# Side chain by side chain: a minibinder for a bacterial protein

The starting design is a 64-residue minibinder with three helices, modelled with its second helix lying against the target, a bacterial carboxymuconolactone decarboxylase-like domain-containing protein. Every structure and binding effect here comes from a prediction model, and none is measured.

Target sequence: MFQVHTEATAPEISKPLLEQAKKNLGMIPNLERVMAESPALLEGYVHLWELFDTTSLSPIERQVVYQTANFENQCEYCVPWHTKLAQIAGMAPNEIQALRQGEKLEDPRLEVLRQFTKSLILNRGKIVEAELKAFFAAGYSNQHALEVILGIAVKTMSNYTNSIAGTPLDKAVEKLRWKKPIISIQTNTDTV

Starting binder: RTLREEIKSIGEKLAKYFNERKDHANARAAIAILIEVDRDDLTDEEVYEKFMQFLRDIIENLLQ

A model of the two together, with the target as the first chain:
């Protein structure tokens, strides 16, 4: 069982890190409260989150990377949070909804970013040359490709933590609650 | 306009301003206000106090 720590119950080493997380969002999210059991994980997560904020990706592009990871990893905790953060970043409502549904984005450049991020996650980094070339053709650079990996790493920490801990959703984003889709797959290629 | 609507309007402008200048620390602080302003579990007084502290912190940094 994983504890949702308070500032009083957290390991002493984690308490300053929880205070840092509080300054980043105005509150301590339940995710960081769970991570606090491991000061090393909490520190790594908070630090990498802040580094990703400094990348050459735009605020909207950063949310495309994050929310793509959240959807593909089926994180019911992270999708509501990044819905709110995408709204704050100024992402168009139709694009916010598309990310929540795992659907194609209308902006072609953002869609290439989504596909590149998705492919990295689903293939464990083993993308084909054509996919990398498509990413460059959309106007992204080698630097952007590496920064997408940083964003995936951040969400791996959060998505995996929430998956094993069953982290309860924060009241701050309760109205944005998301349930992972249940998909029955039927294709014409099933005929013999 | 309500108090929360005024705070949200100012916070959005400040978030845009700080993002355009790549002032990441102040951009995060503005984002925090924008999360807090929509919280139903906070009173208007609590939101106001958090907003005023955010403004004081910005002003103190600018005056250094």
């Amino acid at each position: 069982m994983f504890q949702v720590h308070t500032e009083a119950t957290a390991p002493e080493i984690s308490k300053p890190l929880l205070e840092q997380a509080k300054k980043n969002l105005g509150m301590i999210p339940n995710l960081e409260r769970v991570m606090a059991e491991s000061p090393a994980l909490l520190e790594g997560y908070v630090h990498l989150w802040e580094l990703f904020d400094t990348t050459s990706l735009s605020p909207i592009e950063r949310q495309v990377v994050y929310q793509t990871a959240n959807f593909e990893n089926q994180c019911e905790y992270c999708v509501p949070w990044h819905t709110k953060l995408a709204q704050i970043a100024g992402m168009a409502p139709n694009e916010i909804q598309a990310l929540r549904q795992g659907e194609k984005l209308e902006d072609p450049r953002l869609e290439v970013l989504r596909q590149f991020t998705k492919s990295l996650i689903l293939n464990r980094g083993k993308i084909v040359e054509a996919e990398l070339k498509a990413f460059f053709a959309a106007g992204y650079s080698n630097q952007h490709a590496l920064e997408v990996i940083l964003g995936i790493a951040v969400k791996t920490m959060s998505n995996y933590t929430n998956s094993i801990a069953g982290t309860p959703l924060d009241k701050a984003v309760e109205k944005l609650r998301w349930k992972k889709p249940i998909i029955s797959i039927q294709t014409n290629t099933d005929t013999v | 306009r309500t108090l929360r609507e005024e705070i949200k309007s100012i916070g959005e402008k400040l978030a845009k301003y700080f993002n355009e200048r790549k002032d990441h620390a102040n951009a995060r602080a503005a984002i925090a206000i924008l999360i807090e302003v929509d919280r139903d579990d906070l009173t208007d007084e609590e939101v106001y106090e958090k907003f005023m502290q955010f403004l004081r912190d910005i002003i103190e940094n600018l005056l250094q």

The middle of the binder's second helix is hydrophobic. Ile31 and Leu34 rest against target Ile88, Ala32 meets target Leu25, and Ile35 touches target Leu25 and Trp81. Beside them, Glu36 lies against target Gly26.

Polar contacts flank this patch. At one end, binder His24 touches target Thr54 and hydrogen-bonds to the backbone of target Asp53. Binder Arg28 forms a salt bridge with that aspartate and a hydrogen bond with target Asn24. At the other end, binder Asp38 and Asp40 pair with target Lys84 and Lys175, while binder Arg39 leans on target Ala172.

Each round makes substitutions in the current lead, the best binder so far.

## Round 1: Ala32Trp

Ala32, whose methyl group sits against target Leu25, becomes tryptophan. Predicted affinity falls, and the starting design stays. The model cannot place the variant with confidence, possibly because the large indole ring has too little room.

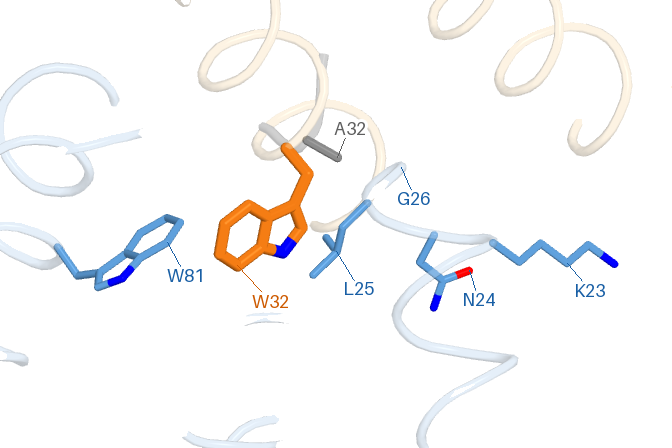
Ala32Trp, with the old side chain in gray, the new one in orange, and target residues including Leu25 and Trp81 in blue. Here and below, any dashes link polar atoms that lie close in one sampled model; some don't hold up in repeat predictions, and the text doesn't count them.

## Round 2: Leu34His

Histidine replaces Leu34, a partner of target Ile88. The variant scores far below the current lead and is dropped. No reliable binding arrangement emerges, and a polar ring is probably a poor match for the target's hydrocarbon side chain.

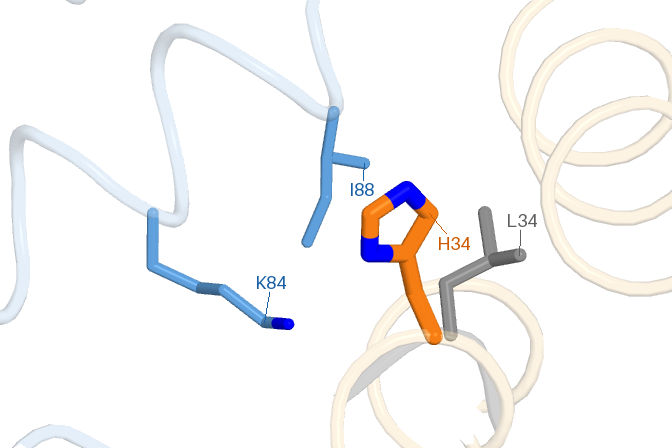
Leu34His beside target Lys84 and Ile88.

## Round 3: Ala29Leu

Ala29, on the second helix, has no consistent contact with the target and becomes leucine. This is predicted to strengthen binding, so the variant becomes the current lead.

Leu29 only grazes target Asn24, but contacts shift elsewhere. On the binder's third helix, Lys50 gains a hydrogen bond to the backbone of target Gly26, and Phe54 settles against target Leu25. Meanwhile Arg28 loses its hydrogen bond to target Asn24, and Ile35 leaves target Leu25. The benefit may come from a reseating that brings the third helix into play.

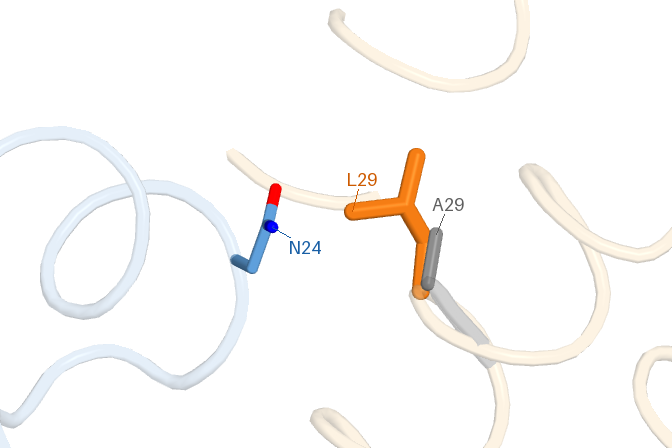
Ala29Leu beside target Asn24.

## Round 4: Asn19Tyr/Leu34Tyr

Tyrosines replace Asn19, which brushes target Pro59 from the first helix, and Leu34, which rests on target Ile88. The pair is predicted to be very harmful, and neither is kept. The model finds no convincing fit. A bulky phenol at position 34 is a plausible cause, though the two effects cannot be separated.

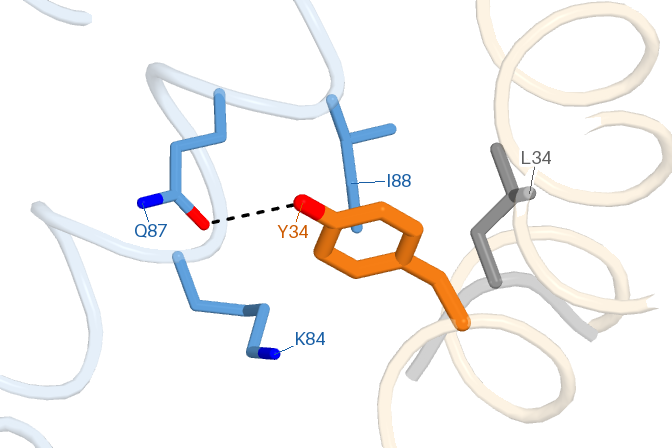
Leu34Tyr with target Lys84, Gln87 and Ile88.

## Round 5: Ile35Asp

Ile35, in contact with target Trp81, changes to aspartate. By the model, this variant is much less likely to bind, so isoleucine stays. Its placement is uncertain, which fits the expected cost of stripping water from a charged group to bury it against a hydrophobic surface.

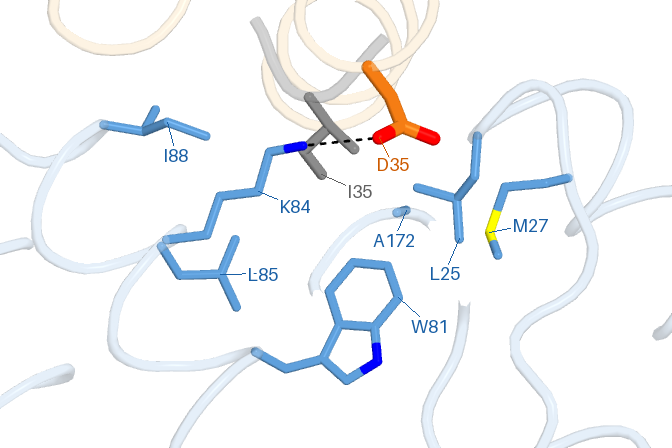
Ile35Asp among target residues including Leu25, Trp81, Leu85 and Ile88.

## Round 6: Arg28Leu

Leucine takes the place of Arg28, the salt-bridge partner of target Asp53. Predicted affinity falls sharply, and the substitution is discarded. The binder no longer has a well-defined position. Leucine has neither arginine's charge nor its reach, so losing the salt bridge is the likely cause.

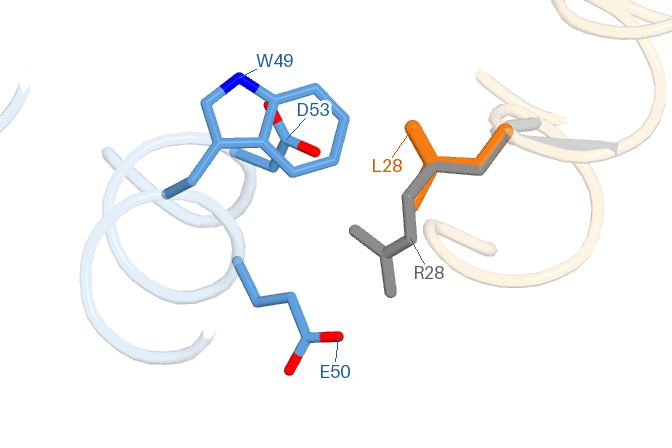
Arg28Leu, laid onto the earlier design's pose, with target Trp49, Glu50 and Asp53.

## Round 7: Ile35Leu

Ile35, against target Trp81, is swapped for its isomer leucine. The result scores below the current lead and is set aside. Leu35 keeps the contact with target Trp81 and also reaches target Leu85 and Ile88, so the contacts alone do not explain the loss. Isoleucine's branching may simply fit the site better.

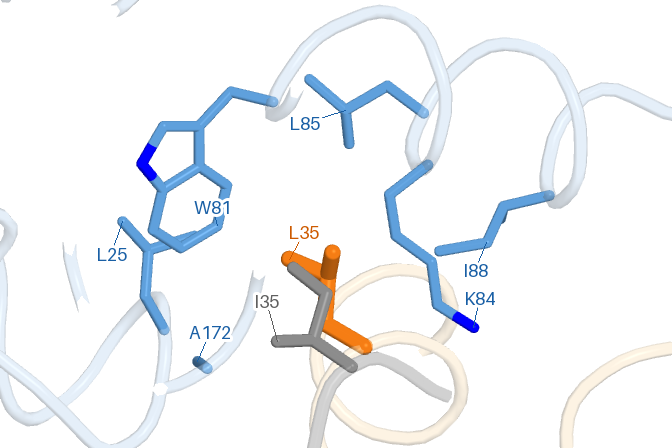
Ile35Leu with target residues including Trp81, Leu85 and Ile88.

## Round 8: Leu34Val

Leu34, next to target Ile88, is shortened to valine. This is predicted to weaken binding greatly, and leucine remains. The modelled complex is unreliable. Hydrophobicity alone seems insufficient here: valine may fall short of its partner, and it is also less comfortable in a helix.

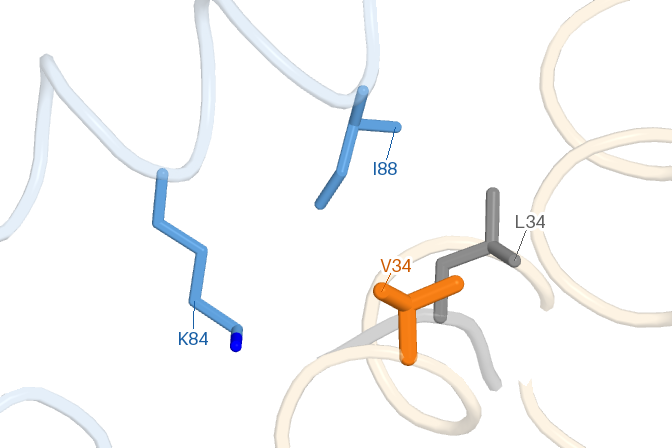
Leu34Val near target Lys84 and Ile88.

## Round 9: Lys50Ile

Lys50, which hydrogen-bonds to the backbone of target Gly26, becomes isoleucine. The substitution is predicted to be harmful and is not kept. Ile50 makes no lasting contact with the target. Its side chain cannot donate a hydrogen bond, which probably accounts for the loss.

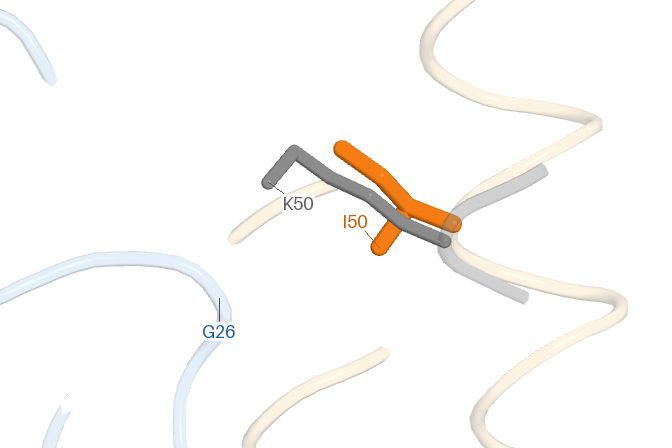
Lys50Ile near target Gly26.

## Round 10: Glu36Val

Valine replaces Glu36, which lies against target Gly26. Predicted affinity rises, and Val36 joins Leu29 in the current lead. The valine makes only glancing contact with target Leu25, so new packing explains little. Removing a charge that had no salt-bridge partner on the target may make this edge of the interface easier to bury.

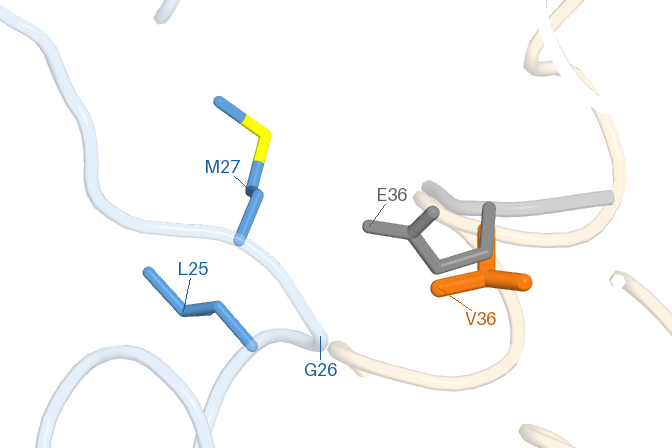
Glu36Val alongside target Leu25, Gly26 and Met27.

## Round 11: Asp38Glu/Asp40Gln

Asp38 and Asp40, salt-bridged to target Lys84 and Lys175 respectively, become glutamate and glutamine. The variant scores far below the current lead, which keeps both aspartates. The model cannot settle where it sits. Glutamate lengthens one acidic side chain and glutamine removes the other's charge, so either or both could upset the pairing.

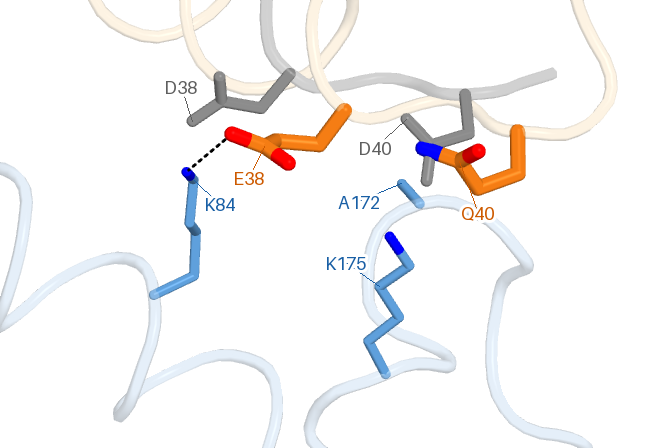
Asp38Glu/Asp40Gln with target Lys84, Ala172 and Lys175.

## Round 12: Ala32Gly/Asp57Asn

Ala32, against target Leu25, becomes glycine, while Asp57, just reaching target Lys23 from the third helix, becomes asparagine. Together they are predicted to be helpful, and both carry forward.

Gly32 lightly touches target Asn24 and Leu25, and Asn57 makes fuller contact with target Lys23. Removing a methyl group may allow a closer approach, offsetting glycine's usual cost in a helix. Neither substitution is tested alone, so the credit belongs to the pair.

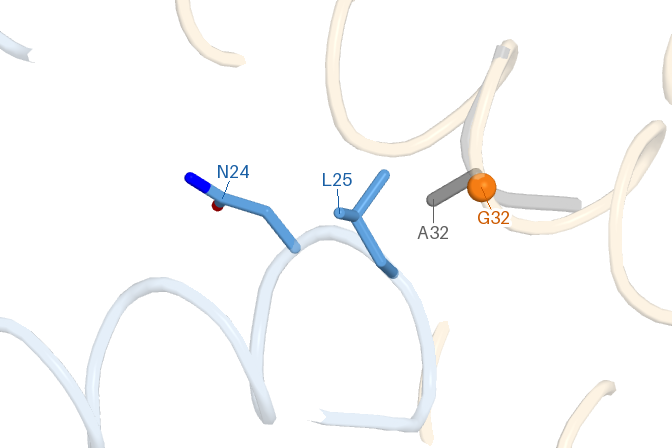
Ala32Gly facing target Asn24 and Leu25.

## Round 13: Ile31Leu/Ile35Gln

Ile31, on target Ile88, changes to leucine, and Ile35, on target Trp81, to glutamine. Predicted affinity drops steeply, so both isoleucines stay. There is no trustworthy complex to inspect. A polar amide at position 35 would echo the trouble with aspartate, although the change at position 31 may contribute.

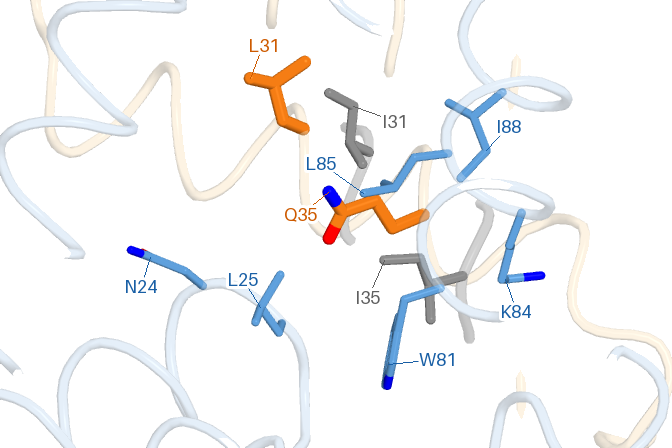
Ile31Leu/Ile35Gln with target residues including Leu25, Trp81 and Ile88.

## Round 14: Leu34Phe

Phenylalanine replaces Leu34 opposite target Ile88. The model rates this variant far less likely to bind, and it is dropped. Phe34 still meets target Ile88, but binder Asp40 loses its packing against target Lys175. The larger ring may nudge that end of the binder, though the contact changes are modest for so large a loss.

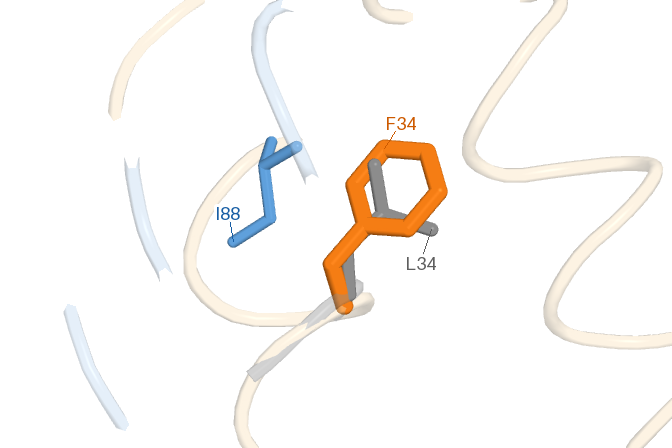
Leu34Phe beside target Ile88.

## Round 15: Gly32Gln/Arg39Lys

Gly32, which skims target Asn24 and Leu25, becomes glutamine, and the loop residue Arg39, resting on target Ala172, becomes lysine. The pair is predicted to weaken binding severely, leaving the current lead unchanged. The binder's placement is in doubt. Crowding at position 32 would agree with the tryptophan result, but lysine may also be a poor stand-in for arginine.

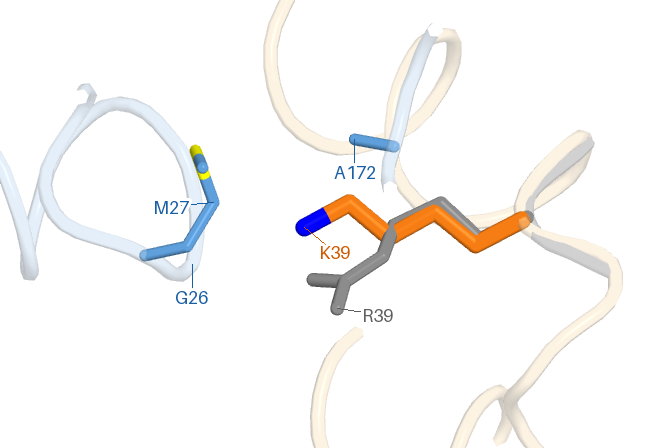
Arg39Lys, laid onto the earlier design's pose, with target Gly26, Met27 and Ala172.

## Round 16: Tyr48Leu/Phe54Thr

On the third helix, leucine replaces Tyr48, which has no regular target contact, and threonine replaces Phe54, which lies against target Asn24 and Leu25. The pair is predicted to be roughly harmless, and with no clear gain the current lead stands.

Leu48 also lacks a regular contact, Thr54 only brushes target Lys23, and binder Asp38 loses its packing against target Lys84. The aromatic contact at position 54 appears dispensable, at least in this combination.

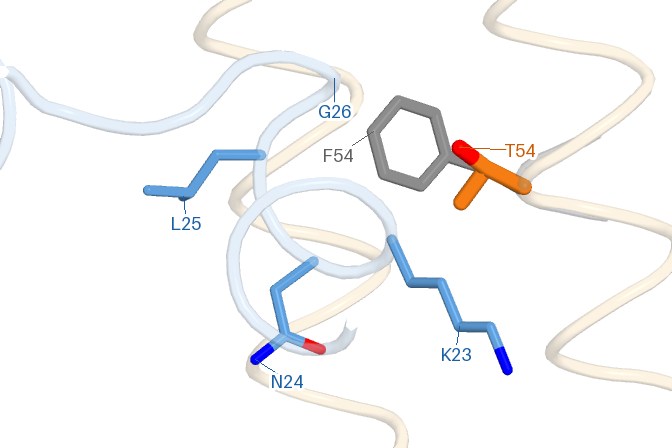
Phe54Thr near target Lys23, Asn24, Leu25 and Gly26.

## The final design

The best design is the one from round 12, carrying Ala29Leu/Ala32Gly/Glu36Val/Asp57Asn. It scores far above the start, and the model is confident in its interface. In this complex, binder Leu29 and Asn57 both lie against target Lys23, and binder Arg28 touches target Glu50 while keeping its salt bridge.

Final binder: RTLREEIKSIGEKLAKYFNERKDHANARLAIGILIVVDRDDLTDEEVYEKFMQFLRNIIENLLQ

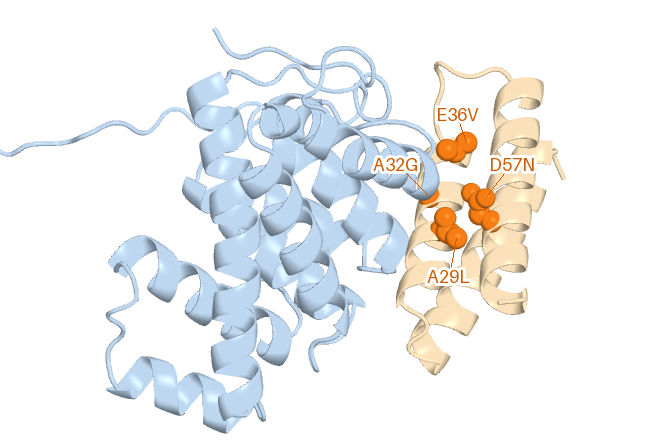
The whole final complex, with the target in pale blue, the binder in pale orange, and side chains that differ from the start as orange spheres.

## What this target wants from a binder

The predictions favor a closely fitted aliphatic center, with binder Ile31 and Leu34 on target Ile88 and binder Ile35 on target Trp81. At position 34, smaller, aromatic and polar replacements all fare much worse than leucine. Position 35 prefers isoleucine even to leucine, and variants with a charged or polar group there do very poorly.

Around that center, they favor complementary charges: binder Arg28 for target Asp53, and binder Asp38 and Asp40 for target Lys84 and Lys175, although the aspartates are tested only together. Binder His24 and Arg39 also keep their places at the interface, but neither one's contribution is isolated.

Facing target Lys23 through Gly26, they favor a binder with leucine at 29, valine at 36 and a hydrogen-bond donor such as lysine at 50, plus glycine at 32 paired with asparagine at 57. They argue against bulk at position 32, against disturbing the salt bridges, and against assuming that one hydrophobic side chain can stand in for another in the center.